Nanobody designs against a Synechocystis DUF4351 protein

The binder covers a mostly helical surface of the target, a DUF4351 domain-containing protein from an unclassified Synechocystis. One helical stretch offers basic side chains along with a serine and a leucine. A loop leads from there to a second stretch, where small and hydrophobic residues sit beside an aspartate. The binder is a 120-residue nanobody that reaches this surface with all three CDR loops and part of its framework.

Target sequence, possibly one domain of the protein: MLQGIERGQKSLLLKQIRHRFGELNAVNLSRIDILTVPQLEQLGEVLLDCSDFAELEQWLAAQSETPERKI

Starting binder: QVQLQESGGGLVQAGGSLRLSCAASGRTDGLSVVAWFRQTPGKEREFVAAILWRDDYTLYADSVKGRLTISRGNAKNTVSLQMNVLKPDDTAVYYCAAVIIRGGRPYQYWGQGTQVTVSS

Modelled complex:
Amino acid sequence: MLQGIERGQKSLLLKQIRHRFGELNAVNLSRIDILTVPQLEQLGEVLLDCSDFAELEQWLAAQSETPERKI
Amino acid sequence: QVQLQESGGGLVQAGGSLRLSCAASGRTDGLSVVAWFRQTPGKEREFVAAILWRDDYTLYADSVKGRLTISRGNAKNTVSLQMNVLKPDDTAVYYCAAVIIRGGRPYQYWGQGTQVTVSS
């Protein structure tokens, strides 16, 4: 569910990431596109703390690429 | 399976315009991002523009901002790239890319590329 506030958060975070690390590939853009509001807030904190793009990319992958498991 | 078909490339004089189109067909449920990249010989593919499917948020590389516009096309699962005030430096093969999310996983597909040549 996207609202004007969520779009504003995404827009600002994308600008900050692109400024610091350059252009994102399409896969990483899609990972950001599907983040929830709590995850967007976490991304803001991760962006402040990470030392390179690889750390950011690993965090993004972890938010969406969880294999379904049946027990 | 998803297939991307690009069209609209060609030869144009500097200052001119072209409109590129990318049509996605096949299993397009979960479409998340459509983006354009470009490549010149001897260089890596360069990001040009993207549209995020959930809210139509658009991004542009700084080198093309204000001159190129990405938007949804009139047909379902189609994206346009309107290219204005073209410069010789815009000469490249333009590739459409799409990302589909299925089961939480991203799957990326590429088109064949379309040549854009801008003469001085």

Numbering runs sequentially along each chain and follows no antibody scheme. Every structure and every effect reported here is computed, not measured. All swaps are in the binder, and each design is built on and compared with the incumbent, the best design up to that point.

Design 1. Leu52 to Asn changes a CDR2 residue that packs against target Asp33. Introduced into this binder, the swap is a large setback for predicted binding. No reliable bound arrangement emerges, so there are no new contacts to read. A shorter, polar amide probably cannot replace the nonpolar bulk that leucine supplies.

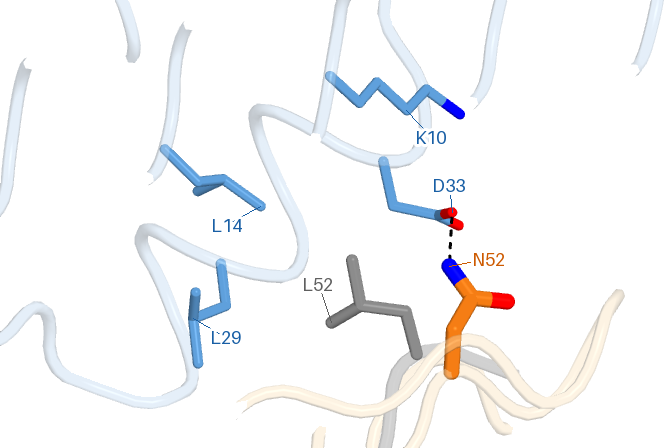
Leu52 to Asn, with the old side chain in gray, the new one in orange, and target Lys10, Leu14, Leu29 and Asp33 in blue. Only one of the repeated predictions is pictured each time, with dashes for its possible hydrogen bonds; the description keeps to bonds found in a majority of the models.

Design 2. Ser32 to Asn and Val33 to Met in CDR1 come with Ala50 to Gly and Asp56 to Glu in CDR2. Ser32 hydrogen-bonds to target Asp33, and Val33 packs on target Leu29 and Ser30. Ala50 and Asp56 only graze target Leu29 and Arg7, respectively. This variant is predicted to lower affinity sharply, and its placement is uncertain. The longer methionine may crowd the helix, but no single swap can be blamed.

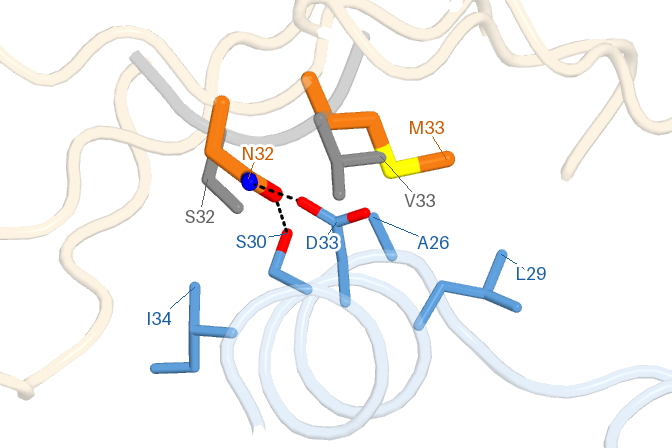
Val33 to Met and Ser32 to Asn, with target Ala26, Leu29, Ser30, Asp33 and Ile34.

Design 3. Val99 to Leu alters a CDR3 residue seated on target Ala26, Val27 and Ser30. The modeled complex suggests that the swap greatly loosens binding relative to the incumbent. The binder has no dependable position on the target. Both side chains are hydrophobic, so shape is the likely issue: leucine reaches farther and branches later than valine.

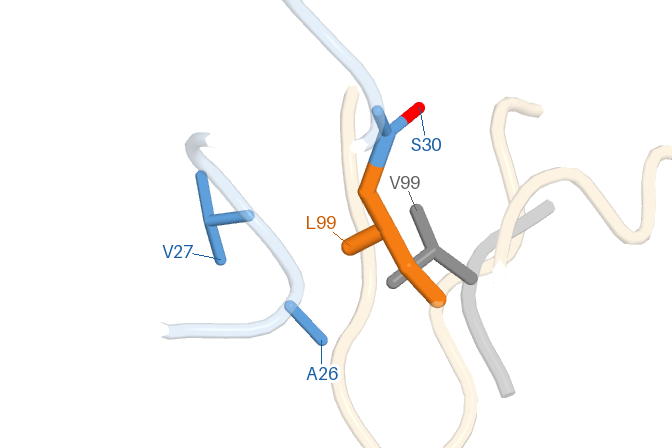
Val99 to Leu, with target Ala26, Val27 and Ser30.

Design 4. Ser32 to Pro replaces the CDR1 residue that hydrogen-bonds to target Asp33. In this binder, the swap is a major setback for predicted binding, and no well-defined complex forms. Proline has no hydrogen-bond donor and restricts the backbone, and either property could disturb the loop's approach to the aspartate.

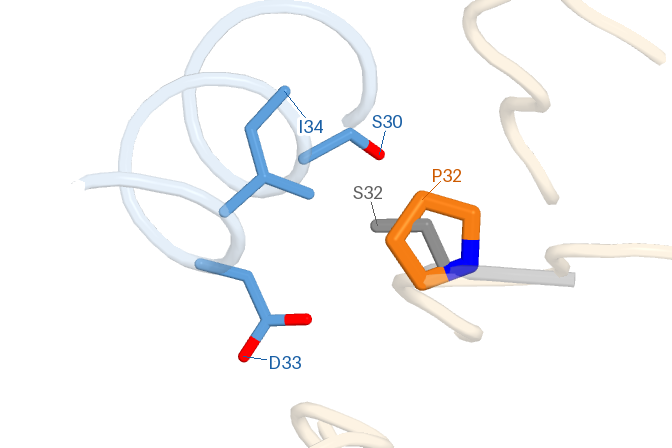
Ser32 to Pro, with target Ser30, Asp33 and Ile34.

Design 5. Arg54 to Trp changes a CDR2 residue that hydrogen-bonds to the backbone of target Asp33 and packs on that residue and target Ile34. The variant is predicted to be strongly affinity-lowering. The tryptophan merely brushes target Gln3 and Asp33. A rigid, neutral ring seems a poor substitute for a flexible, positive hydrogen-bond donor beside an acidic residue.

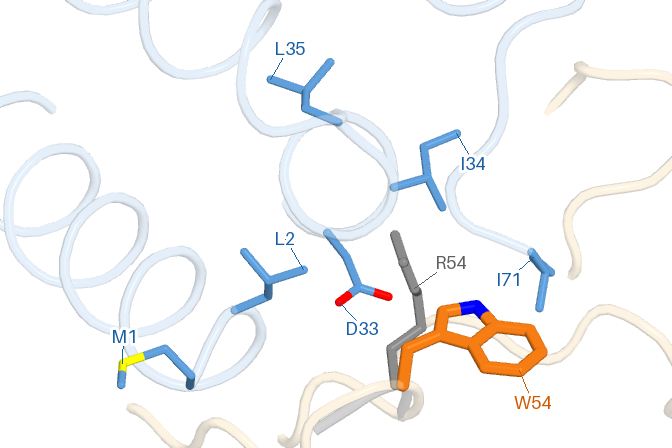
Arg54 to Trp, with target Met1, Leu2, Asp33, Ile34 and Leu35.

Design 6. Gln108 to Tyr alters a CDR3 residue resting on target Val27. Modeling suggests that the swap makes binding much looser than the incumbent's. The resulting arrangement is too uncertain to interpret, though the aromatic ring may be too bulky for this spot.

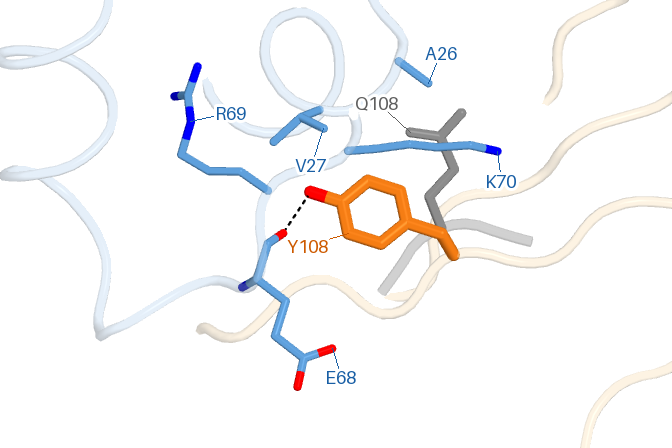
Gln108 to Tyr, with target Ala26, Val27, Glu68, Arg69 and Lys70.

Design 7. Arg54 to Gln and Asp56 to Ser in CDR2 join Gly103 to Ser and Pro106 to Thr in CDR3. Arg54 engages target Asp33 and Ile34, and Pro106 packs on target Val27. Asp56 and Gly103 lightly touch target Arg7 and Thr66, respectively. Together the swaps are a large setback for computed binding, with no trustworthy complex. Losing the arginine is a plausible cause, given design 5, but is not isolated here.

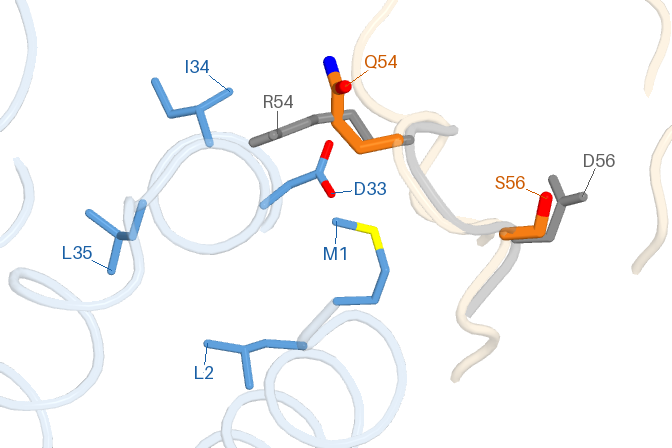
Arg54 to Gln and Asp56 to Ser, with target Met1, Leu2, Asp33, Ile34 and Leu35.

Design 8. Gln108 to Glu puts a negative charge on the CDR3 residue that packs on target Val27. The variant is predicted to enhance affinity and becomes the incumbent. Glutamate keeps the same packing and nearly the same shape, unlike tyrosine. Its charge may suit a site rich in basic residues, but it makes no salt bridge, and the contacts do not explain the gain.

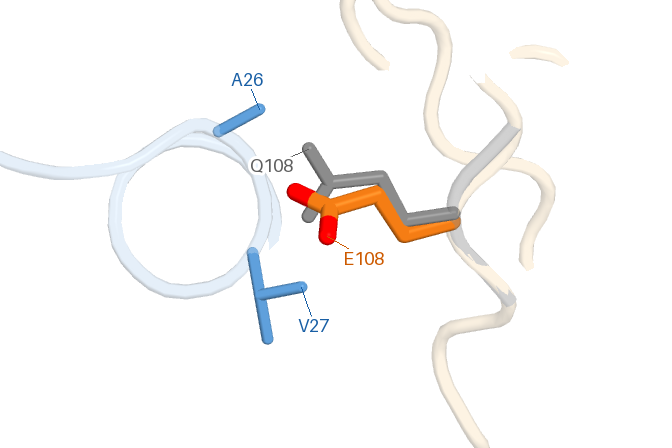
Gln108 to Glu, with target Ala26 and Val27.

Design 9. Leu52 to Ile and Asp55 to Glu in CDR2 accompany Gly104 to Lys and Pro106 to Arg in CDR3. Leu52 packs on target Asp33. Asp55 makes a backbone hydrogen bond to target Arg7 and a salt bridge to target Lys10, while lying near the like-charged target Asp33. Gly104 skims target Ser64 and Glu65, and Pro106 rests on target Val27. The modeled complex suggests far looser binding, with no settled placement. Altered CDR2 geometry or the added positive charge could be responsible.

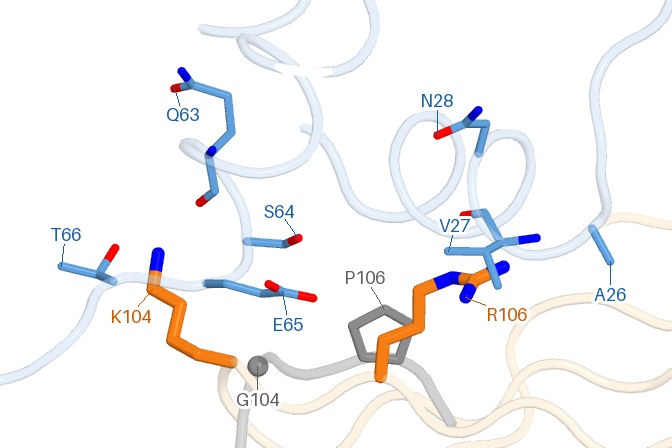
Pro106 to Arg and Gly104 to Lys, laid onto the earlier design's pose, with target Val27, Asn28, Ser64, Glu65 and Thr66.

Design 10. The swaps are Val33 to Leu in CDR1, Thr58 to Leu in CDR2, and Val99 to Ile and Glu108 to Val in CDR3. Val33 packs on target Leu29 and Ser30, Val99 on target Ala26, Val27 and Ser30, and Glu108 on target Val27. Thr58 has no lasting contact. The set is a severe setback for predicted binding and yields no reliable complex. Enlarging both valines may overfill the space against the helix, though the favorable glutamate is also gone.

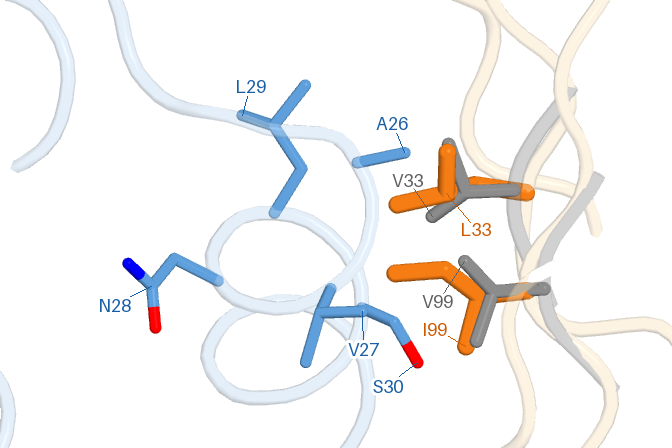
Val99 to Ile and Val33 to Leu, laid onto the earlier design's pose, with target Ala26, Val27, Leu29 and Ser30.

Design 11. Ser32 to Thr adds a methyl group to a CDR1 residue that, in the incumbent, hydrogen-bonds to target Ser30 and Asp33. The variant is predicted to preserve affinity, and the incumbent stays. Threonine keeps the bond to Ser30 and packs on both residues, but loses the bond to Asp33. Elsewhere, binder Arg54 gains a backbone hydrogen bond to target Asp33, and binder Ile101 packs on target Ser30. The gains and the loss may cancel.

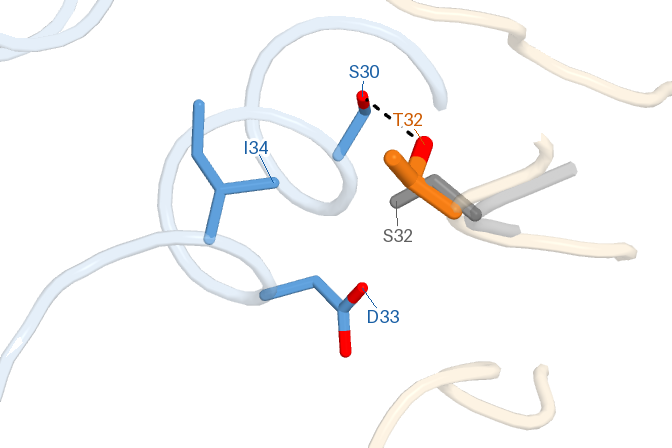
Ser32 to Thr, with target Ser30, Asp33 and Ile34.

Design 12. Val33 to Leu, Val99 to Ile and Glu108 to Val return, now with Val34 to Ile in CDR1. The first three positions cover target Ala26, Val27, Leu29 and Ser30, while Val34 has no steady contact. Modeling suggests that binding loosens greatly, again without a dependable placement. The repeated outcome points toward the three swaps shared with design 10, without separating them.

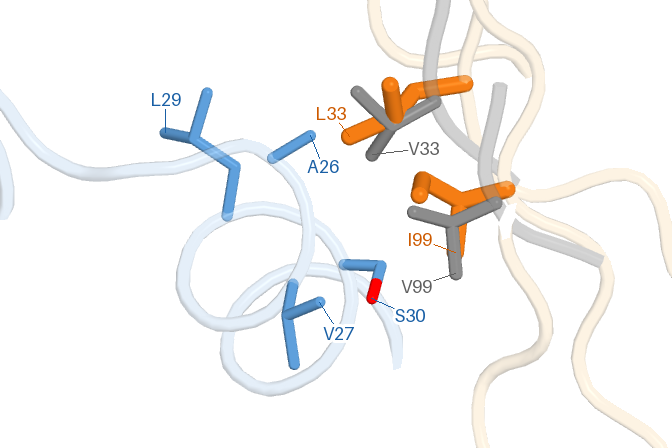
Val99 to Ile and Val33 to Leu, with target Ala26, Val27, Leu29 and Ser30.

Design 13. Ser32 to Asn, this time alone, replaces the hydroxyl that bonds to target Ser30 and Asp33. The swap is an improvement for predicted binding and gives the new incumbent. Asparagine keeps both hydrogen bonds, and binder Arg54 no longer lies close to the like-charged target Lys10. The amide may span its two partners more comfortably than a hydroxyl does. This swap is therefore unlikely to explain design 2 by itself.

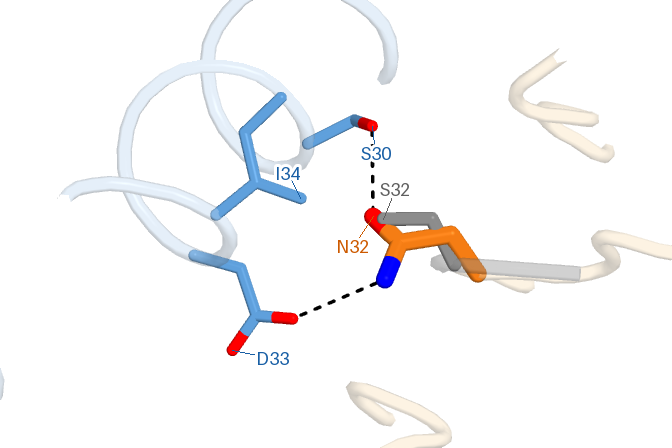
Ser32 to Asn, with target Ser30, Asp33 and Ile34.

Design 14. Leu31 to Ile in CDR1 and Thr58 to Leu in CDR2 come with Val99 to Thr and Pro106 to Ile in CDR3. Leu31 and Thr58 make no steady contact. Val99 packs on target Ala26, Val27 and Ser30, and Pro106 on target Val27. The variant is predicted to enhance affinity, and all four swaps carry forward. Thr99, about the size of valine, keeps that packing and adds a hydrogen bond to target Ser30. Ile106 packs on target Ser30 and Arg31, while Ile31 and Leu58 still lack steady contacts. Binder Val33 also reaches target Ala26, and binder Arg54 gains a salt bridge to target Asp33. The CDR3 swaps are plausible contributors, but neither is tested alone.

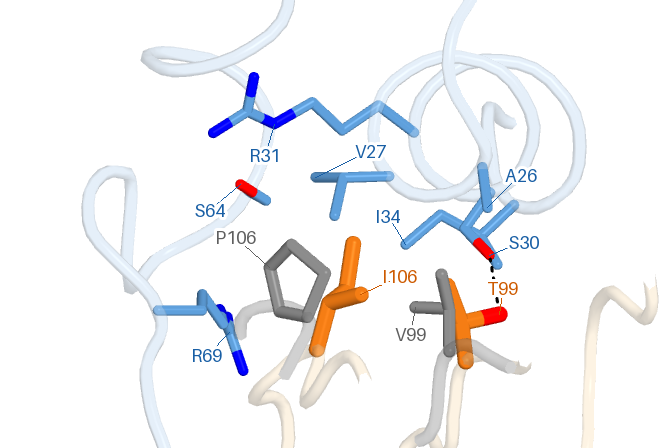
Pro106 to Ile and Val99 to Thr, with target Ala26, Val27, Ser30, Arg31 and Ile34.

Design 15. Arg54 to Gln in CDR2 joins Gly104 to Pro, Arg105 to Gln and Ile106 to Gly in CDR3. Arg54 now forms salt bridges with target Glu6 and Asp33 and bonds to the latter's backbone. Gly104 grazes target Thr66, Arg105 grazes target Thr66 and Arg69, and Ile106 packs on target Ser30 and Arg31. The modeled complex suggests much looser binding, and its arrangement is unreliable. Glutamine cannot form the salt bridges and glycine has no side chain to pack, so either loss could matter, as could a reshaped loop.

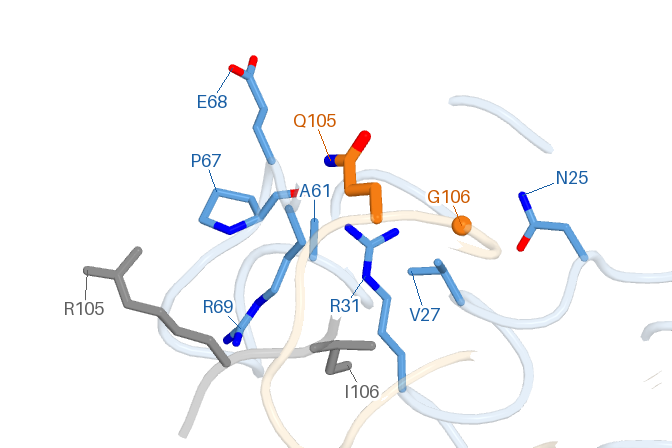
Arg105 to Gln and Ile106 to Gly, laid onto the earlier design's pose, with target Val27, Arg31, Glu68 and Arg69.

Design 16. Arg102 to Asp reverses the charge of a CDR3 residue with no steady target contact. The swap is a neutral change for predicted binding and is not kept. Aspartate finds no partner either, which probably explains why the charge matters so little.

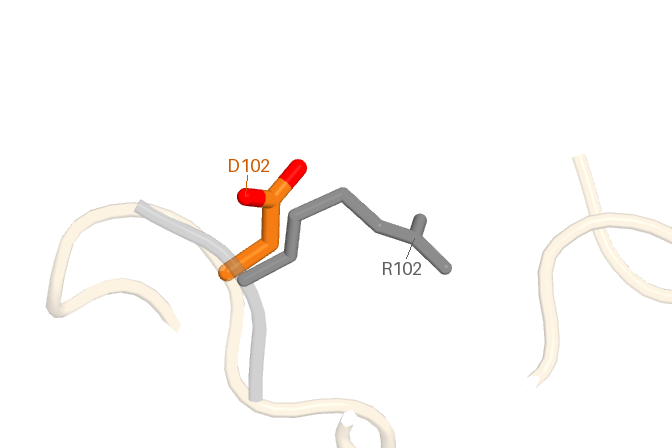
Arg102 to Asp, with no target residue close enough to be drawn.

Design 17. Tyr107 to Asn removes a ring from another CDR3 position without lasting target contact. The variant is predicted to preserve affinity, and the incumbent stands. Asparagine also stays clear of the target, so the ring appears to contribute little to the interface.

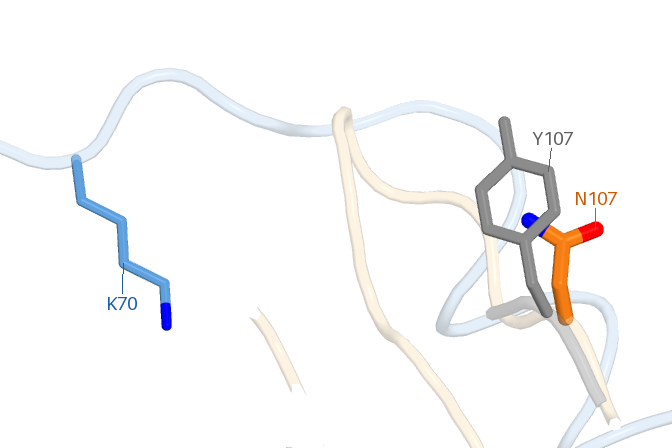
Tyr107 to Asn, with target Lys70.

The best design overall is design 14, which carries Leu31 to Ile, Ser32 to Asn, Thr58 to Leu, Val99 to Thr, Pro106 to Ile and Gln108 to Glu. Its predicted binding is far better than the starting binder's, and its interface is modeled with confidence.

Final binder: QVQLQESGGGLVQAGGSLRLSCAASGRTDGINVVAWFRQTPGKEREFVAAILWRDDYLLYADSVKGRLTISRGNAKNTVSLQMNVLKPDDTAVYYCAATIIRGGRIYEYWGQGTQVTVSS

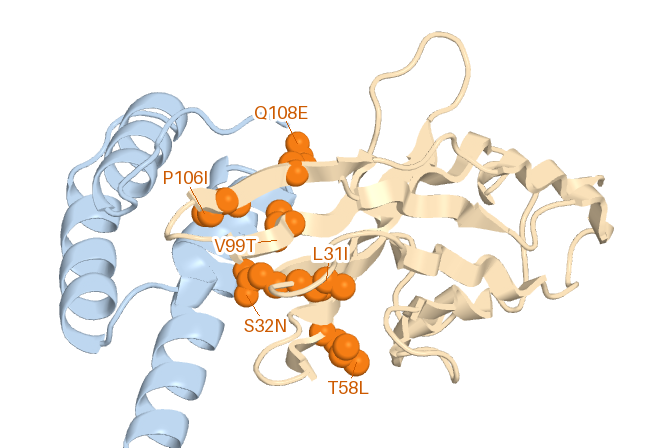
The whole final complex, with the target in pale blue, the binder in pale orange, and side chains that differ from the start as orange spheres.

Against the target helix that runs from Ala26 to Ile34, the predictions favor compact side chains and well-placed hydrogen bonds. Binder position 32 does best with asparagine, which bonds to target Ser30 and Asp33. Positions 33 and 99 appear to need valine-sized residues, with threonine at 99 also bonding to target Ser30. Binder Ile101 and Ile106 supply nonpolar packing on target Ile34 and on target Ser30 and Arg31, respectively. Glutamate is preferred at 108, beside target Val27.

In CDR2, the predictions favor keeping Leu52 against target Lys10 and Asp33, and the positive Arg54 for target Glu6 and Asp33. Binder Asp55 pairs with target Arg7 and Lys10, and binder Tyr57 lies on target Arg7, Ser11 and Leu14. Binder Leu59 and Tyr60 meet target Arg18, and binder Phe47 meets target Glu23. None of these last five positions is tested alone.

The single swaps to avoid are proline at 32, asparagine at 52, tryptophan at 54, leucine at 99 and tyrosine at 108. Larger residues at 33 are suspect, though they appear only in combinations. Positions 102 and 107 each tolerate the one swap tried. Overall, the predictions favor keeping the close fit and the charge pairs, and refining polar contacts without adding much bulk.